# Side-chain swaps in a nanobody against a DUF2917 protein

The target was a DUF2917 domain-containing protein from Verrucomicrobiaceae, possibly one domain of it.

Target sequence: MQIFLNRRAVASLDLTGGDRLRLTTADGAAWVTIEGSPDDSILTSSSSLEFAGPGRLVIEALESDMIVQAGSLQKRIHEPLLLVTH

Starting nanobody, numbered sequentially along the chain: EVQLVESGGGLVQPGGSLRLSCAASGVTFRITSVGWFRQAPGKGREFVATHSRLFGEERTNYADSVKGRFTISRDNAGNSVYLQMNSLRAEDTAVYYCLFLAKDPEDYNKPAYYWGQGTQVTVSS

Co-folded model of the target and the binder:
């Protein structure tokens, strides 16, 4: 899934339990957080960010128009969900 | 009022080192992510290094062009950020900007951005 963001534009994605999402971008920088979390991160071309539901993911383009790729990851049924970094 | 004070720029020969500093004052809410960006003449602002915390884990990221040469760090209080720049090259010449991010205290789903005014780094013989 591609998310097209104008500079300073905000998108949100609602994740359900069992959803896993990987965010990437080829260019630009975006602010990323989960609603209610005290933490955030900055998405750049040098990193990927992974998120597991449930929750509301919030993404804002910081300096330029950009495209964020949001790819679903398959969850194994009947196993505990673990956050895995690349 | 939040104020960012950048320092440490200047003129240096190729192969030299500089340490940039950026200090925030007047912050009444938690700074969450920090970074350094740069802008060379005639180009857009590009990311250099970031430091963030997500799910309790601290993460640093670097542009490919600076990996192994630049190191981002921040103090324990999180109100100052640093960029150690080693093995400088002519292509590192740019205005360097610090960035502080916080969650907007009135809307936790929006960032509050704080950009420094910029400090010039010039790498030349």

All structures and effects on binding here are a prediction model's presumably reasonable guesses, not measurements.

## The face around target W31

The first mutant carried K103H in CDR3. The binder's K103 had packed on target W31 and T33 and hydrogen-bonded to T33 and the backbone of S37. Predicted binding was sharply reduced, and the starting sequence remained the working design. The model could not place the mutant with confidence. Histidine, shorter and mostly uncharged, probably could not match lysine's reach toward this acidic loop.

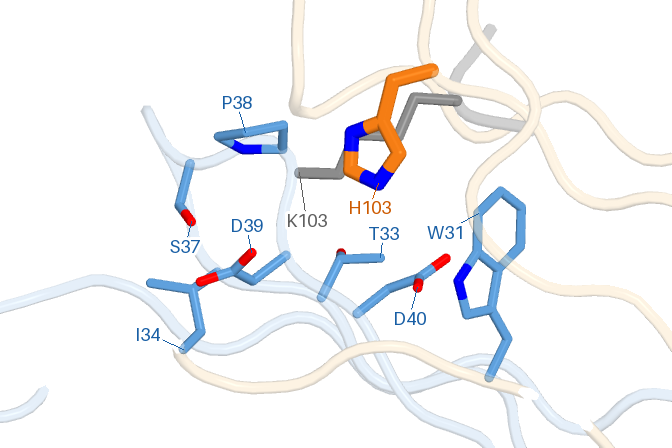
K103H near target W31, T33 and S37, with the old side chain gray, the new one orange and target residues blue. In every panel, a dashed line is a polar contact in that particular model; the description keeps to bonds found in a majority of the models.

Next came T50I/E57W/P111L. Binder T50 had rested on target I42 and P111 on W31 and E60, while E57 had no lasting contact. The predicted effect was strongly negative, and the swaps were dropped. No reliable pose emerged. The added hydrophobic bulk may have crowded the interface, but no single swap could be blamed.

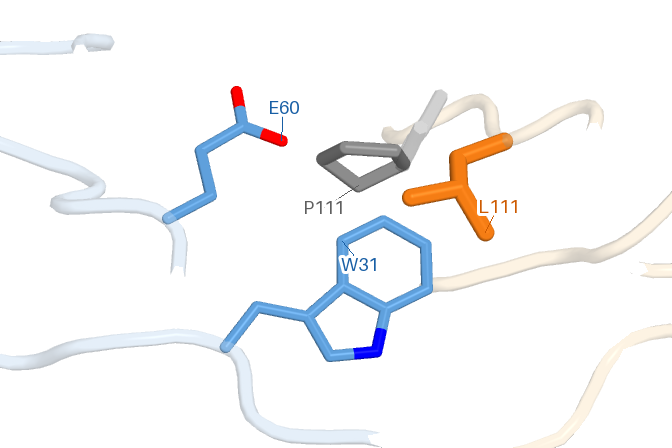
P111L beside target W31 and E60.

In F55Y/E106R/Y113K, binder F55 had packed on target I34 and F51, with its backbone bonded to D39. Y113 had lain against R8 and L62, and E106 had made no steady contact. This mutant was predicted to bind better and became the working design. K113 packed on target W31 and formed a salt bridge with E60, Y55 added a hydrogen bond to the backbone of A52, and R106 stayed off the interface. Pairing a positive charge with E60 plausibly helped, although the swaps were not separated.

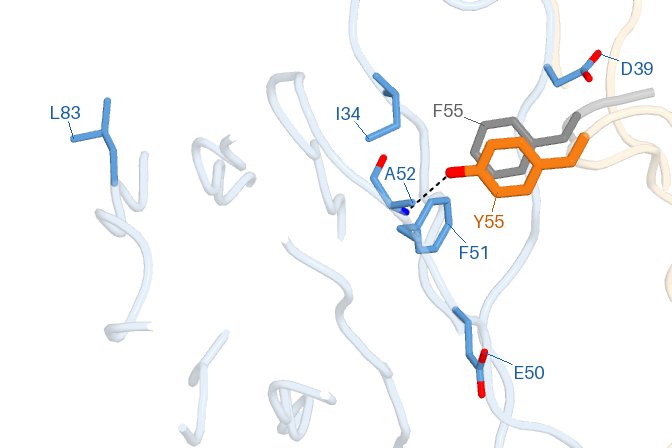
F55Y among target I34, D39, F51 and A52.

## Target D40 and the neighboring strands

T32N changed a CDR1 threonine that had hydrogen-bonded to target D40. Predicted binding improved, and the swap was carried forward. N32 packed on D40 and bonded to both its side chain and its backbone. The longer amide probably reached polar partners that threonine's hydroxyl could not engage together.

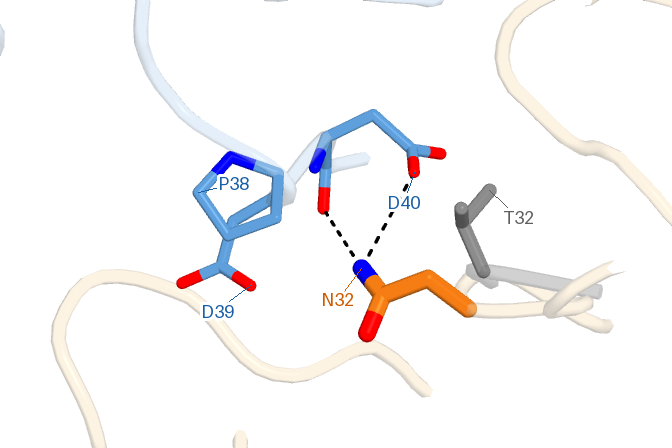
T32N beside target P38, D39 and D40.

Y55H/G56M/K113R followed. Binder Y55 had packed on target F51 and bonded through its backbone to D39, which G56 only grazed. K113 had paired with E60, close to the like charge of R8. The mutant was far less likely to bind, by the model, and was set aside. R113 kept the salt bridge, but H55 merely brushed D39, M56 found no partner, and N32 lost its bonds to D40. This suggested that the trouble began in CDR2.

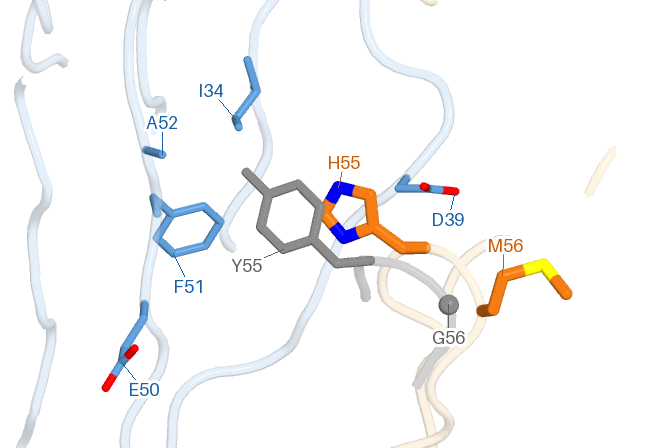
Y55H and G56M near target I34, D39 and F51.

S33V/G56R/L101Y altered all three CDRs. Binder S33 had hydrogen-bonded to target D40 and packed on I42, G56 had skimmed D39, and L101 had nestled against W31, I42 and L62. Predicted binding fell steeply, so the working design stood. There was no trustworthy pose to inspect. Every swap added volume, and overfilling the space around I42 was one possible cause.

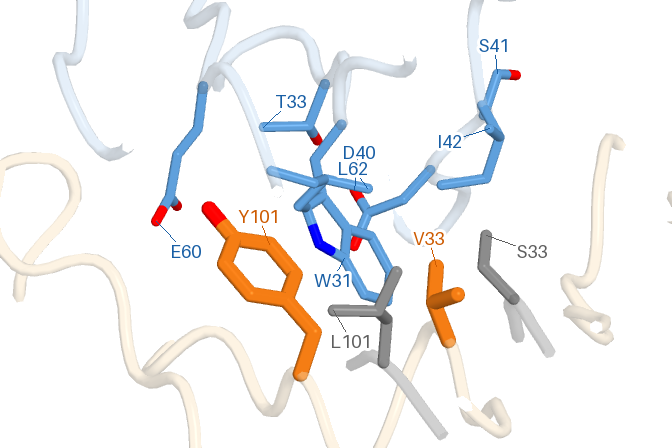
L101Y and S33V near target W31, D40, I42 and L62.

S52N replaced a CDR2 serine that had packed on and hydrogen-bonded to target S41. The mutant was predicted to bind much more weakly and was not kept. N52 still touched S41 but bonded instead to the backbone of I42, a partner that binder N61 lost. Binder L54 and R59 also slipped off target S41 and L49. The larger amide seemed to displace its neighbors, costing more than its new bond returned.

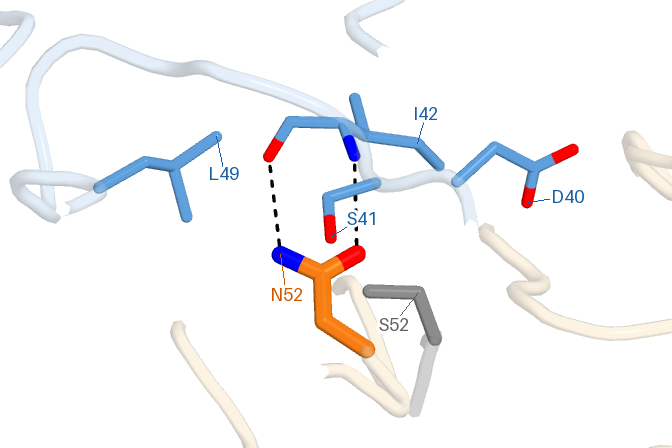
S52N beside target S41 and I42.

N32T/Y55N/K113Y removed the binder's amide at target D40, its ring on F51 and its charge at E60. The predicted effect was heavily negative, and none of the swaps was retained. T32 missed the D40 backbone, N55 kept only its backbone bond to D39, and Y113 touched L62 and hydrogen-bonded to R8 and E60 without a salt bridge. Any of these losses could have contributed.

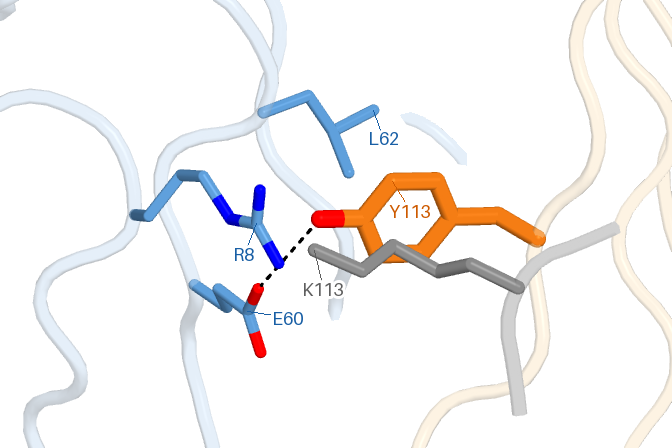
K113Y among target R8, E60 and L62.

## Contacts across the three binder loops

N109S shortened a CDR3 residue that, in the working design, had leaned on target V58. Predicted binding was essentially unchanged, and asparagine stayed. S109 only brushed V10 and V58, which suggested that the original packing had contributed little.

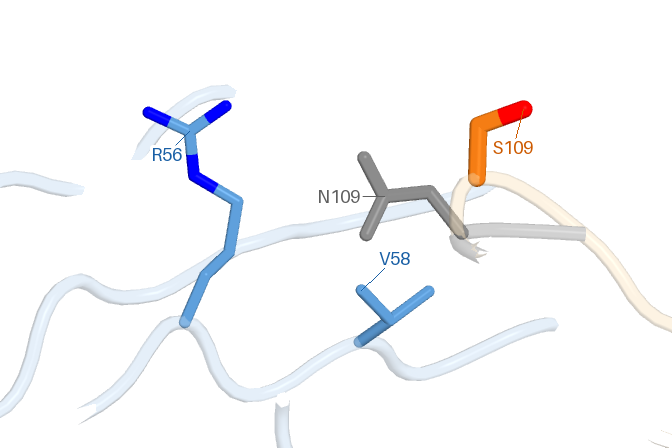
N109S near target R56 and V58.

S33Y put an aromatic ring in place of the binder serine that had bonded to target D40 and touched I42. By the model, this mutant was much less likely to bind, and it was discarded. It yielded no dependable pose. Tyrosine retained a hydroxyl but held it far from the backbone, and the ring probably had no room against the target strand.

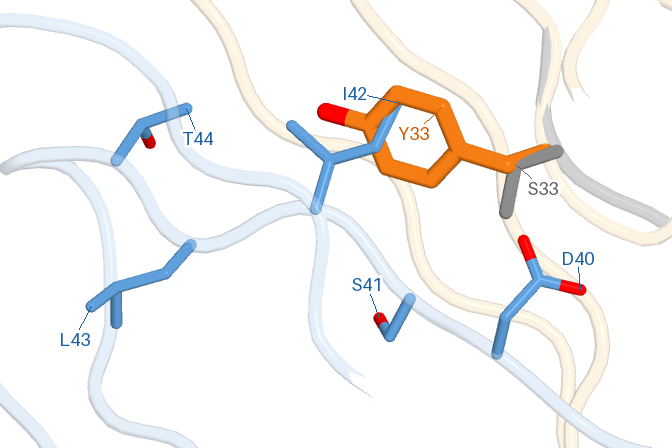
S33Y overlaid on the working design's pose, near target D40, S41 and I42.

In N32T/L54Y/Y108R, binder N32 had gripped target D40, L54 had packed on S41 and F51, and Y108 had lightly touched W31 and T33. The mutant was predicted to bind far worse, leaving the working design as it was. T32 again missed the D40 backbone, and R108 only grazed E35. Y54 shifted to L49 and E50, bonding to the latter's backbone, while binder S52 and Y55 lost their bonds to S41 and D39. The larger ring may have unseated CDR2, compounding the reversal at position 32.

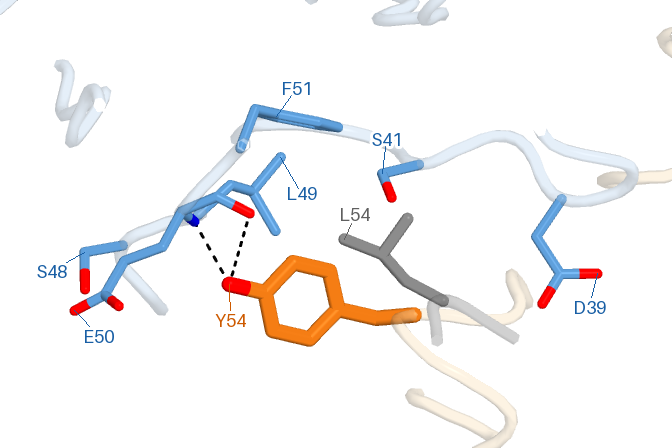
L54Y near target S41, L49, E50 and F51.

R53L removed a CDR2 charge that had made only glancing contact with target D39 and D40. The predicted effect was neutral, and arginine was retained. L53 was similarly aloof. Being near acidic residues had apparently counted for little without a steady salt bridge.

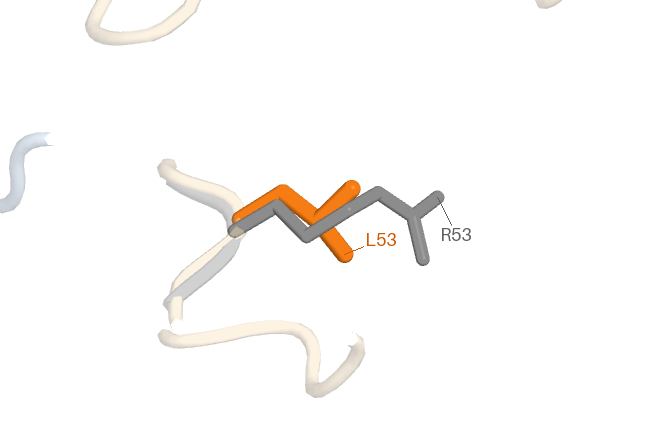
R53L, with no target residue close enough to be drawn.

L54M/G56S/P111A changed the binder leucine on target S41 and F51, the glycine near D39 and the proline on W31 and E60. Predicted binding was reduced, and the mutant was passed over. M54 preserved the packing and added D39, but S56 had no stable contact and A111 touched only W31. Binder R30 also lost its bonds to P38 and D39. Thinner packing at 111 or reduced loop flexibility at 56 might have been responsible.

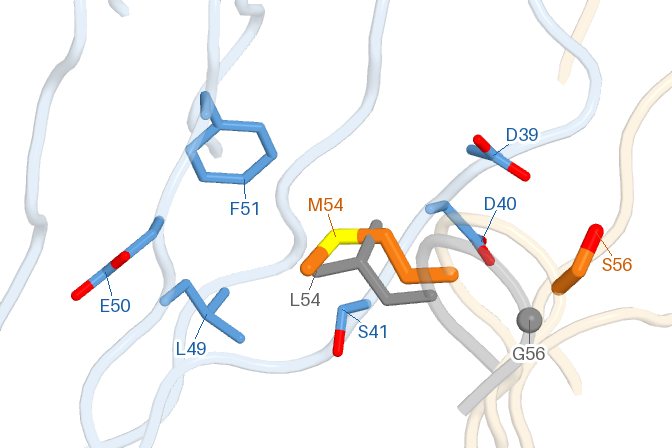
L54M and G56S near target D39, S41 and F51.

## Around target E60, F51 and I42

F29Y/T50G/P111R came next. Binder F29 had no regular partner, T50 had packed on target I42, and P111 had sat on W31 and E60. The mutant was predicted to bind more tightly and became the working design. R111 lay across W31 and T33 and formed a salt bridge with E60. G50 scarcely touched I42, and Y29 remained off the target. Arginine plausibly suited an aromatic ring beside a carboxylate, though the room freed by glycine may also have helped.

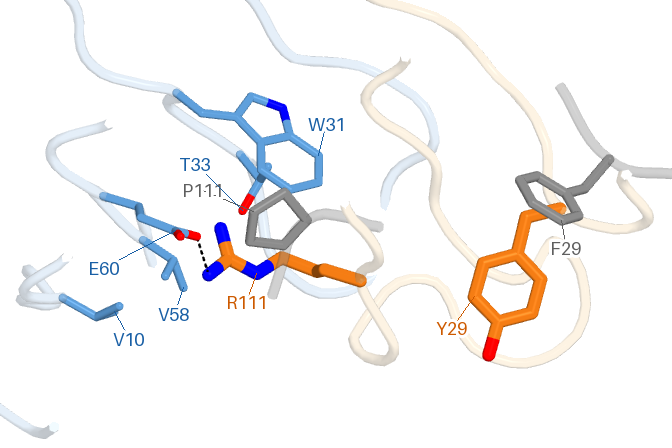
P111R and F29Y, with target W31, T33 and E60.

Y55F removed the hydroxyl from a binder tyrosine that had packed on target I34 and F51 and bonded to D39 and the backbone of A52. Predicted binding stayed about the same, and tyrosine was kept. F55 lost the A52 bond but held the other contacts. Together with the histidine and asparagine mutants, this suggested that the large hydrophobic ring mattered more than its hydroxyl.

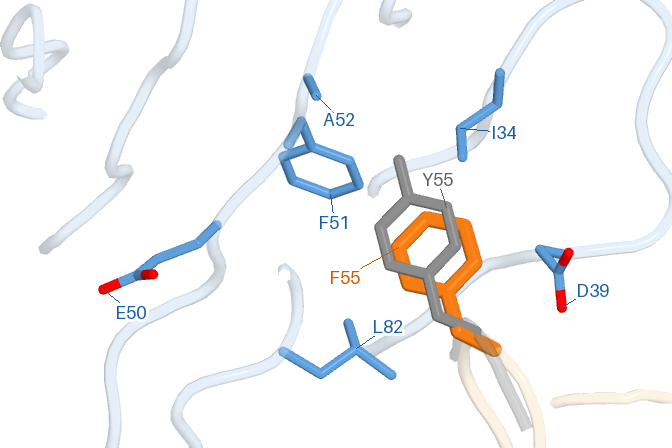
Y55F among target I34, D39, F51 and A52.

L101V trimmed a CDR3 leucine that had spanned target W31 and I42. The predicted effect was negative, so leucine stayed. V101 reached only W31, and the nearby K103 rearranged its hydrogen bonds. Valine was probably too short to cover the hydrophobic patch.

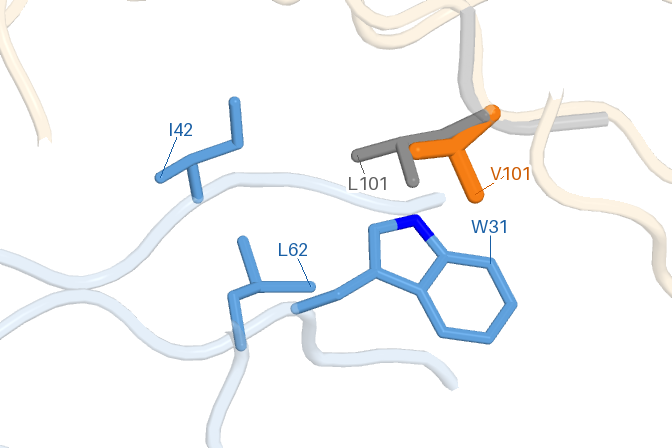
L101V near target W31, I42 and L62.

In S33G/V34F/N109P, binder S33 had bonded to target D40 and packed on I42, V34 had grazed I42, and N109 had touched E35 and bonded to the backbone of G36. Predicted binding showed no clear change, and the swaps were not adopted. G33 and F34 made only faint contact, P109 had none that persisted, and N32 let go of D40. New contacts from binder S52 to I42 and R53 to D39 may have compensated, but the contacts did not fully explain this tolerance.

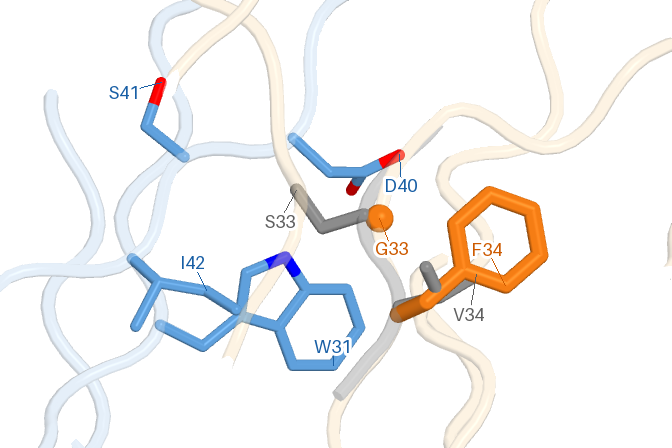
S33G and V34F near target D40, S41 and I42.

## The resulting complex

The best design carried F29Y/T32N/T50G/F55Y/E106R/P111R/Y113K. It had a confidently modelled interface and was predicted to bind far better than the starting nanobody.

Final sequence: EVQLVESGGGLVQPGGSLRLSCAASGVTYRINSVGWFRQAPGKGREFVAGHSRLYGEERTNYADSVKGRFTISRDNAGNSVYLQMNSLRAEDTAVYYCLFLAKDPRDYNKRAKYWGQGTQVTVSS

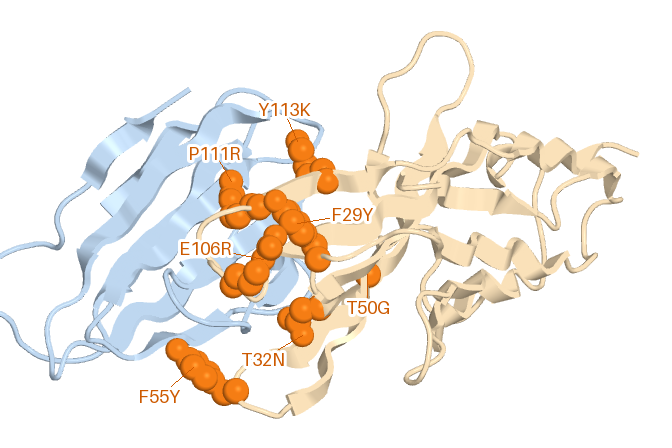
The whole final complex, with the target pale blue, the binder pale orange and side chains that differ from the start as orange spheres.

## What this target wants from a binder

The predictions favored long, positively charged side chains around target W31 and its acidic neighbors. Binder K103 reached the loop from S37 to D40, while R111 and K113 packed on W31 and paired with E60, although both arrived alongside other swaps. Hydrophobic patches favored L101 across target W31 and I42, and phenylalanine or tyrosine at binder position 55 against I34 and F51, with L54 alongside.

At target D40 and S41, the model favored compact polar residues: asparagine at binder position 32, serine at 52 and a small residue at 33. Binder positions 53 and 109 were more forgiving.

The predictions argued against enlarging binder positions 33 or 52, shortening 101, or putting histidine at 103. Replacing G56 or adding bulk at 50 or 54 also fared poorly, but only in combined mutants, so those warnings were less certain.